Substitutions in an antibody Fv against a MerR-family regulator

The target is a MerR-family transcriptional regulator from Pseudomonadota.

Target sequence: MKLLDISVFSELSGVSPSILRYYEEIGLIHSVARKELRLQFDTQVTTQHALISLGKMAGFSLEKIKGMLAKDGTPQ

Starting Fv, with VH and VL each numbered sequentially: VH: QVQLQESGPGLVAPSQSLSITCTVSGFSLTSYDVNWVRQPPGKGLEWLGMIFSDGDTDYNSALKSRLSISKDNSKSQVFLKMNSLHTDDTARYYCARDRPPYIDYWGQGTTLTVSS VL: DIVLTQSPASLSASVGETVTITCRASGNVFNFLAWYQQKQGKSPQLLVYYASSLADGVPSRFSGSGSGTQYSLKINSLQPDDFGSYYCQHVWSDPHTFGGGTKLEIK

Predicted starting complex, target first:
């Protein structure tokens, strides 16, 4: 399994580490490990972030997007 | 009661280093993040960086080569170090608690003057 | 870097007036924008987070609005205690940046 460091994920997504940690705190994304204090994600998190971004562009609240992803990770 | 209080040297010569301590009370550094922000006299606010509850850090890239943030959870202290000071680093320096993802409590700030 | 441009840079108004301060972002910040009030000689204080949510203890005559790249802070019925400087901030991308500020003065 490839791991994605939060700093690399931040660079790839253009989103600050603060927001990515906030997304994890509210359950939109989940880290799978730590490497020397830094959060590590499964590489599929980039797909989850793309779905979150699409939901926000469509005008959905973060709570609604969370509910959609929690069911089966499929956009509604 | 949430409080943050900065303590620093006040006056430092150019090319030397700055060390500022932020002492916090009313919350745990293992549960909250802390930002550093500065304000030059009569000017606006500049974000310097932050330390997360788990000890990871994030820095303003414009300052990253000169900047280090660390903490001691057991002493409730956050530390800012900045090397190679210029007169442009003259500012009021704040530590501030993050209510993710926004700052909710600010310290009083401490003034740093960089002058020969 | 996302640049936040505040307008106006300074503003004179009387007690009881309604004023609007704008914050334009050079890129979408997705409502991850906050407003802070800084009274003369004091530390900043949070007014609004997530573009439109009032912080605890903030009077309802303050309101935030906007989305995308365009955000506003509105102050209805100005009180003497409202004079000072106002800053927007985004945290969407690195670096977190503040607007240049708006100084609100008594006319």
């Amino acid at each position: 399994m490839k791991l994605l460091d939060i700093s690399v994920f931040s660079e790839l997504s253009g989103v600050s580490p603060s927001i990515l940690r906030y997304y994890e705190e509210i359950g939109l994304i989940h880290s799978v490990a730590r490497k020397e204090l830094r959060l590590q994600f499964d590489t599929q998190v980039t797909t989850q972030h793309a779905l979150i971004s699409l939901g926000k562009m469509a005008g959905f609240s973060l709570e609604k997007i969370k509910g959609m992803l929690a069911k089966d990770g499929t956009p509604q | 009661q949430v409080q943050l209080q900065e303590s620093g040297p006040g006056l430092v010569a150019p090319s030397q280093s700055l060390s500022i301590t932020c002492t916090v009370s009313g919350f745990s550094l293992t549960s909250y993040d802390v930002n550093w922000v500065r304000q030059p006299p009569g000017k606006g606010l500049e974000w310097l960086g932050m330390i997360f509850s788990d000890g990871d850090t994030d820095y303003n890239s414009a300052l990253k080569s000169r900047l280090s943030i660390s903490k001691d959870n057991s002493k409730s202290q956050v530390f800012l170090k900045m090397n190679s000071l210029h007169t442009d680093d003259t500012a009021r320096y704040y530590c501030a608690r993050d209510r993710p993802p926004y700052i909710d409590y600010w310290g009083q700030g401490t003034t740093l003057t960089v002058s020969s | 870097d996302i640049v936040l441009t505040q307008s106006p840079a300074s503003l004179s108004a009387s007690v009881g007036e309604t004023v609007t301060i704008t914050c334009r972002a050079s890129g979408n910040v997705f409502n991850f924008l906050a407003w802070y009030q800084q009274k003369q000689g004091k530390s900043p204080q949070l007014l609004v987070y997530y573009a439109s949510s009032l912080a605890d203890g903030v009077p309802s005559r303050f309101s935030g609005s906007g989305s995308g790249t365009q955000y506003s802070l509105k102050i209805n019925s100005l009180q003497p205690d409202d004079f000072g400087s106002y800053y927007c901030q985004h945290v969407w991308s690195d670096p977190h940046t503040f607007g240049g500020g708006t100084k609100l003065e008594i006319k």

Every structure and effect on binding described here is a computed prediction, not a measurement.

The first mutant carries VL F30W, and computed binding goes up. In CDR-L1, VL Phe30 rests against target Lys56, whereas tryptophan reaches both Lys56 and Met57. The larger ring probably covers more of these side chains' nonpolar surface. This mutant becomes the parent sequence, the design on which new substitutions are made and against which they are judged.

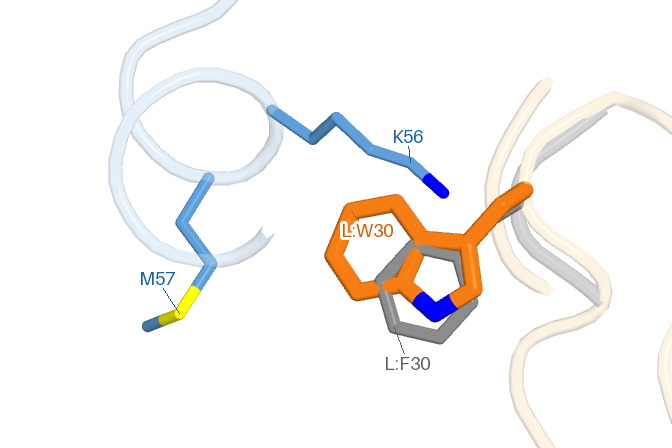
VL F30W beside target Lys56 and Met57, with the old side chain in gray, the new one in orange and target residues in blue. In every panel, a dashed line is a polar contact in that particular model; the text goes by what most predictions agree on, which may be fewer bonds.

With VL F32M, predicted affinity is lower. VL Phe32 lies against target Ile19 and Tyr22, and methionine keeps only the Ile19 contact. A flexible chain seems a poor replacement for a flat ring on this helix face. The parent sequence keeps its phenylalanine.

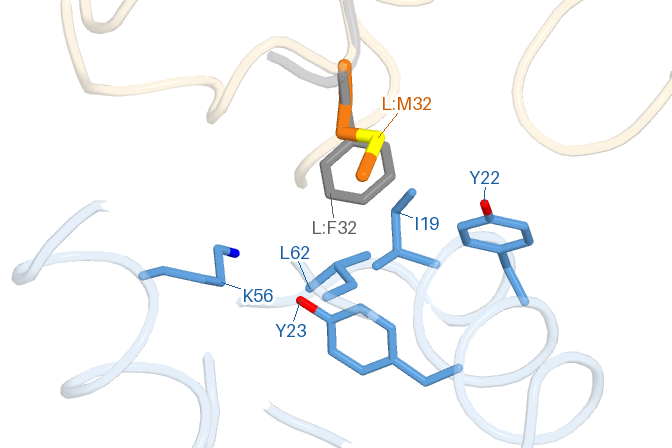
VL F32M among target Ile19, Tyr22, Tyr23, Lys56 and Leu62.

The pair VH D54V and D56S is expected to hurt. Both CDR-H2 aspartates form salt bridges with target Arg21, and VH Asp54 also pairs with target Arg34. Valine and serine merely graze the target. VH Asp33 and Ser53 take over bonding to Arg21, but apparently cannot make up for two side chains that now offer neither charge nor much contact. Both substitutions are dropped.

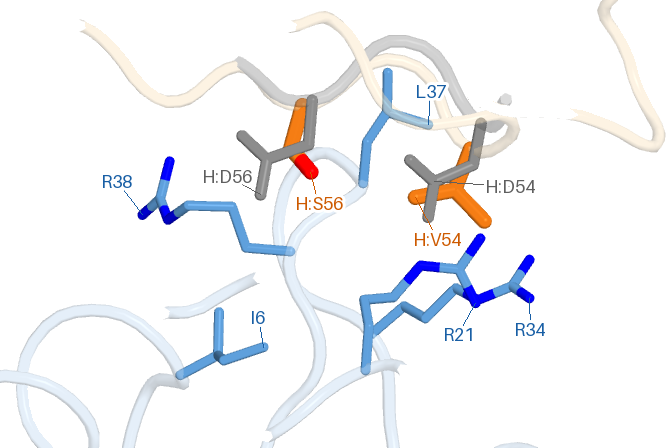
VH D54V and D56S near target Arg21, Arg34, Leu37 and Arg38.

Combining VH M50L with VL W30Q leaves computed binding about the same. Either residue at VH 50 only brushes target Ser18. VL Gln30 gives up target Met57 but stays against Lys56 and adds hydrogen bonds to it, so polar bonding may compensate for the missing ring. The parent sequence is unchanged.

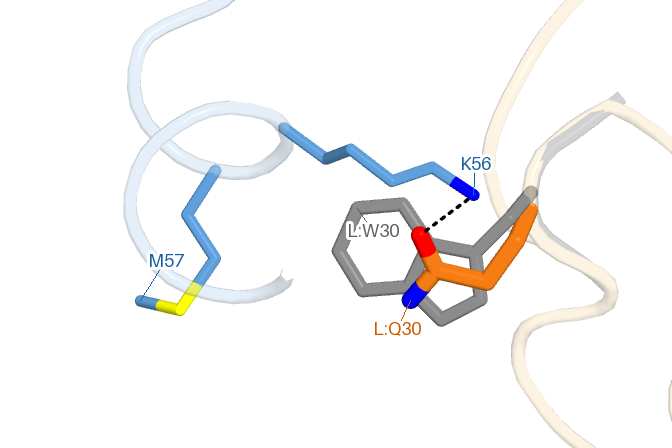
VL W30Q with target Lys56 and Met57.

The mutant with VH D54W, VH D56F and VL H96Q is far inferior by the score. VH Trp54 spreads over target Arg21, Arg34, Leu37 and Leu39 and hydrogen-bonds to the Leu37 backbone, while VH Phe56 meets target Ile6, Pro17 and Arg38. The salt bridges of both aspartates disappear, although VH Asp33 and Ser53 again engage Arg21. VL Gln96 loses histidine's faint contact with target Ser16. Either loop could be responsible, and a broader footprint evidently does not guarantee a better prediction. None of the three is kept.

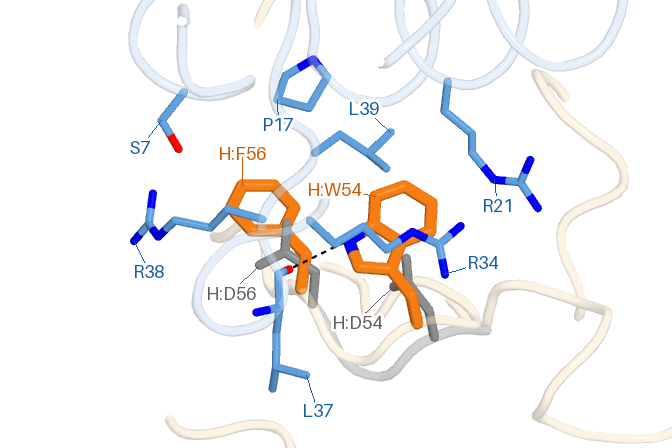
VH D54W and D56F amid target Pro17, Arg21, Arg34, Leu37, Arg38 and Leu39.

When VL F32M is paired with VL H96R, computed binding goes down sharply. Methionine again loses target Tyr22. VL Arg96 gains a hydrogen bond to target Ser18, while VH Asp56 loses its packing against target Arg38. Since F32M alone costs less, the arginine appears to add harm, perhaps because a long, positive side chain fits poorly here. The mutant is discarded.

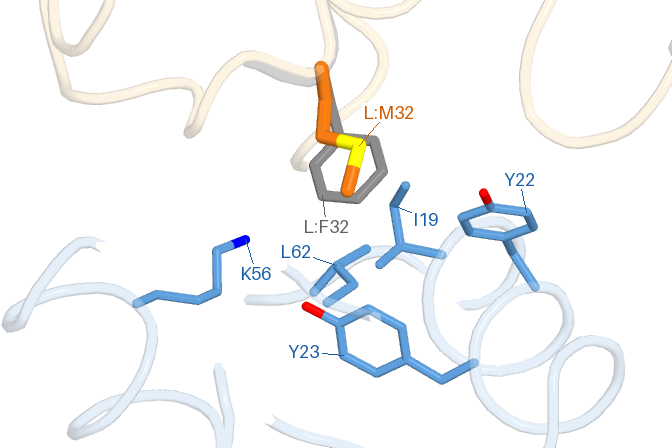
VL F32M facing target Ile19, Tyr22 and Tyr23.

Together, VH D56F, VL F32Y and VL Y50K are predicted to be harmful. VL Tyr32 preserves the contacts with target Ile19 and Tyr22, and VL 50 exchanges a marginal contact with target Leu62 for one with Tyr22. VH Phe56 touches target Ile6, Pro17, Arg21 and Arg38 but cannot form the aspartate's salt bridge. Removing an acid beside two arginines is a plausible cause, though it is not isolated here. The parent sequence stands.

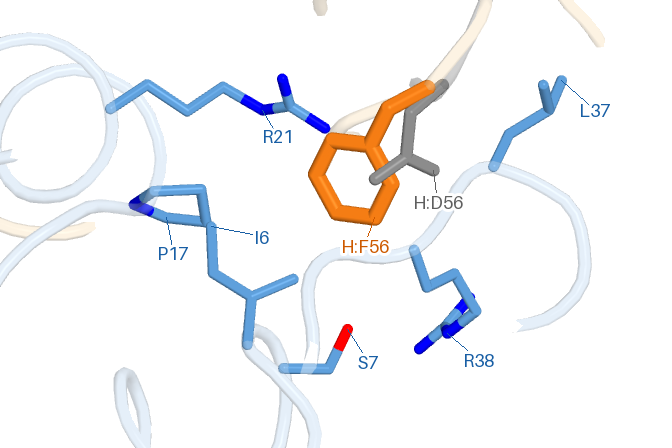
VH D56F with target Ile6, Pro17, Arg21 and Arg38.

For VL F32S, S93N and D94E, predicted affinity is much lower. In the parent sequence, VL Phe32 covers target Ile19 and Tyr22, VL Asp94 sits against target Ser16, and VL Ser93 makes only glancing contact. The mutant cannot be placed reliably on the target, so its contacts offer no explanation. Loss of the ring is a reasonable suspect given F32M. Nothing is carried forward.

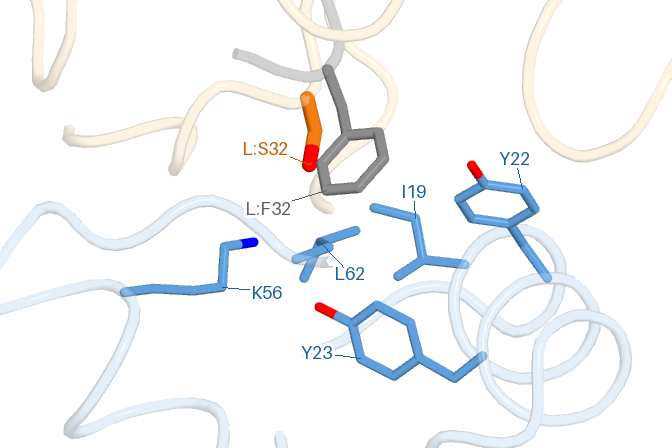
The site of VL F32S, with target Ile19, Tyr22 and Tyr23.

VH D56F with VL D94E is expected to hurt greatly. VH Phe56 lies against target Ser7 and Arg38, without the salt bridge to Arg21. The longer acid at VL 94 shifts from target Ser16 to Pro17, and VH Asp58 loses its own contact with that proline. Lost charge pairing and a shifted fit may both contribute. This pair is also set aside.

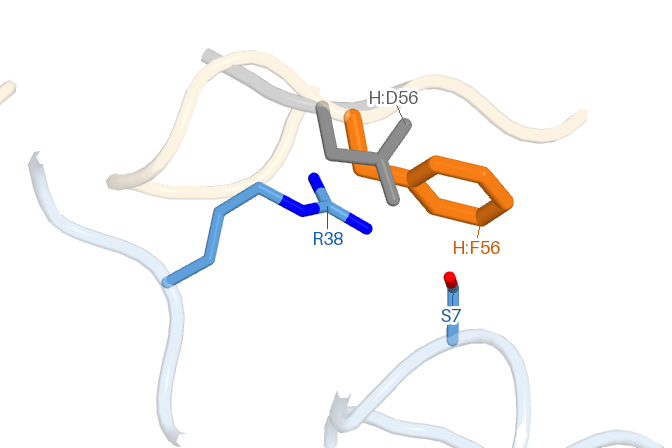
VH D56F near target Ser7 and Arg38, with the old binder laid onto the new pose.

With VH P100K and P101L in CDR-H3, predicted affinity is higher. VH Pro100 scarcely reaches target Tyr22 and Glu25, whereas lysine has the length and charge to form a salt bridge with Glu25. VH Leu101 retains the contacts with target Ile19 and Tyr22 and adds Ser18. Removing two prolines may also let the loop settle differently, so the gain cannot be assigned to either substitution alone. Both enter the parent sequence.

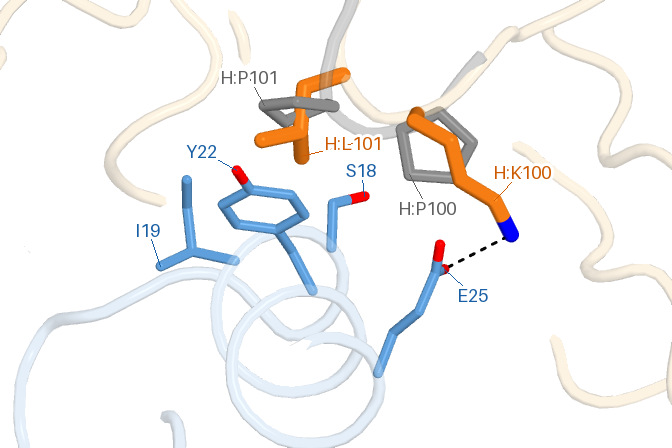
VH P100K and P101L alongside target Ser18, Ile19, Tyr22 and Glu25.

The combination of VH D54Y, VL D94F and VL H96N is predicted to be harmless, with no clear gain. VH Tyr54 trades the salt bridges to target Arg21 and Arg34 for packing against Ile6, Arg21, Leu37 and Arg38. Arg21 leaves VH Phe52 and Asp56 for VH Asp33 and Ser53, and VH Thr30 meets target Leu37. VL Phe94 adds target Pro17, while VL Asn96 makes no lasting contact. Gains and losses may cancel, and the parent sequence is retained.

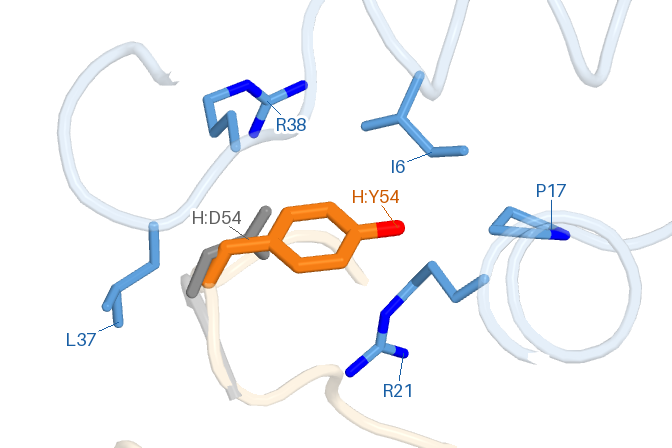
VH D54Y among target Ile6, Arg21, Leu37 and Arg38, with the old binder superposed on the new pose.

On introducing VH K100N, VH L101Q and VL W92I, computed binding goes down. VH Asn100 hydrogen-bonds to target Ser18 and Glu25 but lacks the charge for a salt bridge. VH Gln101 holds only target Tyr22. VL Ile92 keeps target Ile19 and the main-chain hydrogen bond with Ser16, yet loses the tryptophan's reach to Val15 and Lys56. Weaker charge pairing and reduced nonpolar coverage are both likely costs. The mutant is rejected.

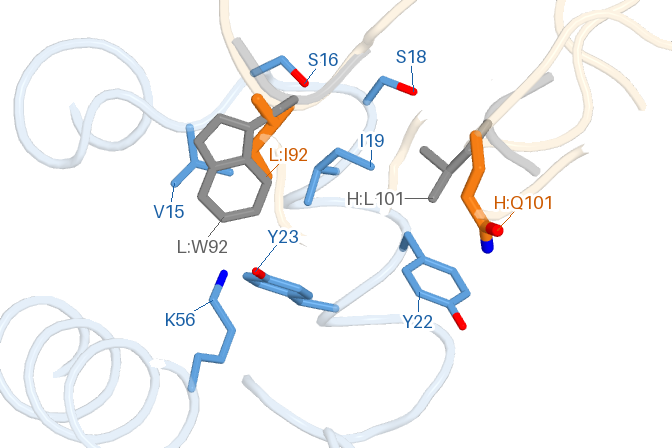
VL W92I and VH L101Q with target Val15, Ser16, Ile19, Tyr22 and Lys56.

The double reversion VH K100P and VL W30F is inferior by the score. Proline leans on target Tyr22 but forfeits the salt bridge to Glu25. VL Phe30 here touches both target Lys56 and Met57, so reaching Met57 cannot by itself explain the earlier advantage of tryptophan. The result is consistent with a useful lysine, although the smaller ring may share the blame. Neither reversion is kept.

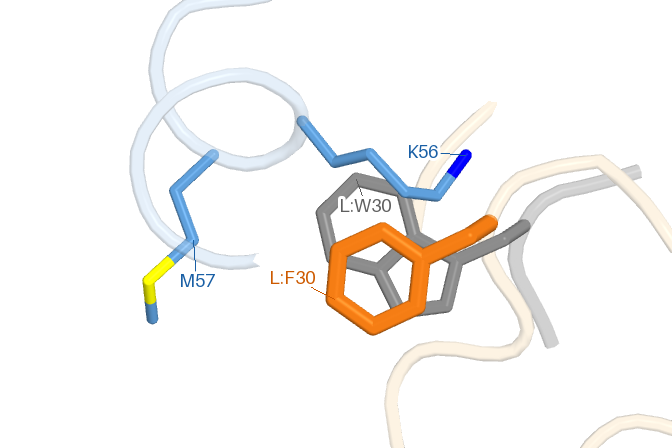
VL W30F next to target Lys56 and Met57.

VH D58F alone leaves predicted affinity essentially unchanged. The ring keeps the aspartate's contact with target Pro17 and adds Ser16, and VL His96 gains a hydrogen bond to target Ser18. Meanwhile, VL Asp94 lets go of Ser16, and VH Asp56 loses a salt bridge to target Arg38. The exchange looks even, and the parent sequence keeps VH Asp58.

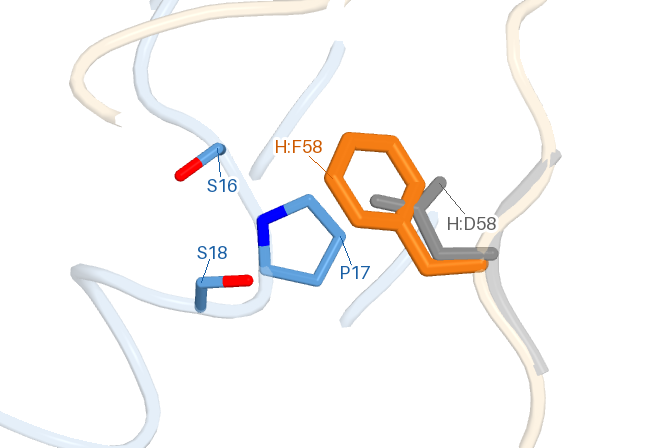
VH D58F beside target Ser16, Pro17 and Ser18.

The set VH S53E, VH D54Y and VL D94N is predicted to be helpful. VH Ser53 has no stable target contact, but glutamate lies along target Arg21 and forms a salt bridge with it. VH Asp33 also pairs with Arg21, as VH Phe52 and Asp56 release it. VH Tyr54 again replaces salt bridges with packing against target Ile6, Arg21, Leu37 and Arg38, and VL Asn94 loosens the contact with target Ser16. The earlier mutant containing D54Y is neutral, which suggests that the ring pays off when a neighboring acid restores the charge. The two mutants also differ in VL, however, so this remains an inference. All three substitutions join the parent sequence.

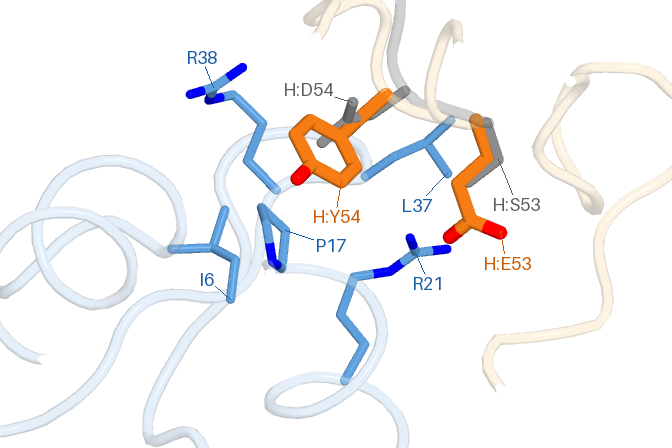
VH S53E and D54Y with target Ile6, Arg21, Leu37 and Arg38, the old binder overlaid on the new pose.

With VL H96S, computed binding goes down steeply. In the current parent sequence, VL His96 sits against target Ser16, whereas serine makes no persistent contact. CDR-H3 contacts shift as well, with VH Lys100 leaving target Ser18 and VH Leu101 gaining Ser18 and Ile19, and VH Glu53 loses its packing against target Arg21. These modest changes do not fully explain so large a drop; the histidine may help support the surrounding loops. It stays in place.

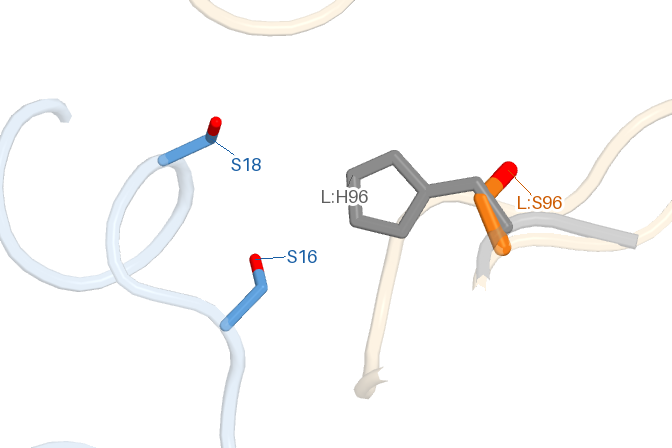
VL H96S near target Ser16 and Ser18.

The best design therefore carries VH S53E, D54Y, P100K and P101L with VL F30W and D94N. It is far superior to the starting Fv by the score, and its interface is predicted with confidence.

Final sequence: VH: QVQLQESGPGLVAPSQSLSITCTVSGFSLTSYDVNWVRQPPGKGLEWLGMIFEYGDTDYNSALKSRLSISKDNSKSQVFLKMNSLHTDDTARYYCARDRKLYIDYWGQGTTLTVSS VL: DIVLTQSPASLSASVGETVTITCRASGNVWNFLAWYQQKQGKSPQLLVYYASSLADGVPSRFSGSGSGTQYSLKINSLQPDDFGSYYCQHVWSNPHTFGGGTKLEIK

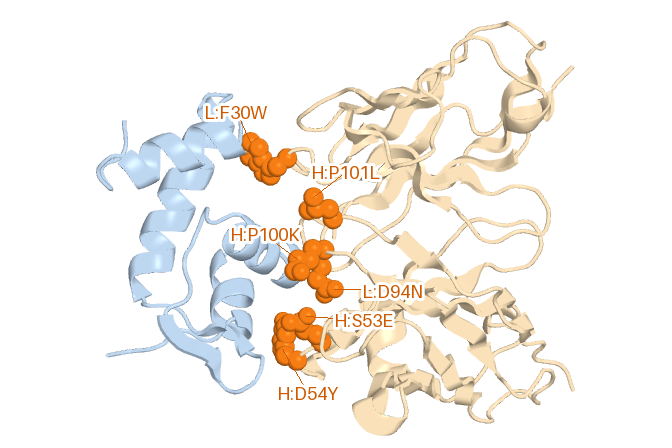
The whole final complex, with the target in pale blue, the binder in pale orange and side chains that differ from the start as orange spheres.

The predictions favor a binder that covers the target helix bearing Ile19 and Tyr22 with nonpolar side chains: a ring at VL 32, tryptophan at VL 92 and leucine at VH 101. Beside these, the backbones of VL Val91 and Trp92 hydrogen-bond to target Ser16, with VL His96 against the same residue. At target Lys56 and Met57, tryptophan is preferred to phenylalanine at VL 30. The favored combinations also match the target's charges, with VH Lys100 at Glu25, VH Asp33 and Glu53 at Arg21, and VH Asp56 at Arg38, while VH Tyr54 covers the patch around target Ile6 and Leu37.

The clearest things to avoid, by these predictions, are a nonaromatic residue at VL 32 and serine or arginine at VL 96. Every mutant that replaces VH Asp56 also fares worse, although none changes it alone. Extra rings in CDR-H2 bring no dependable benefit, and the only such mutant that improves is the one that also preserves the loop's negative charge opposite the target's arginines.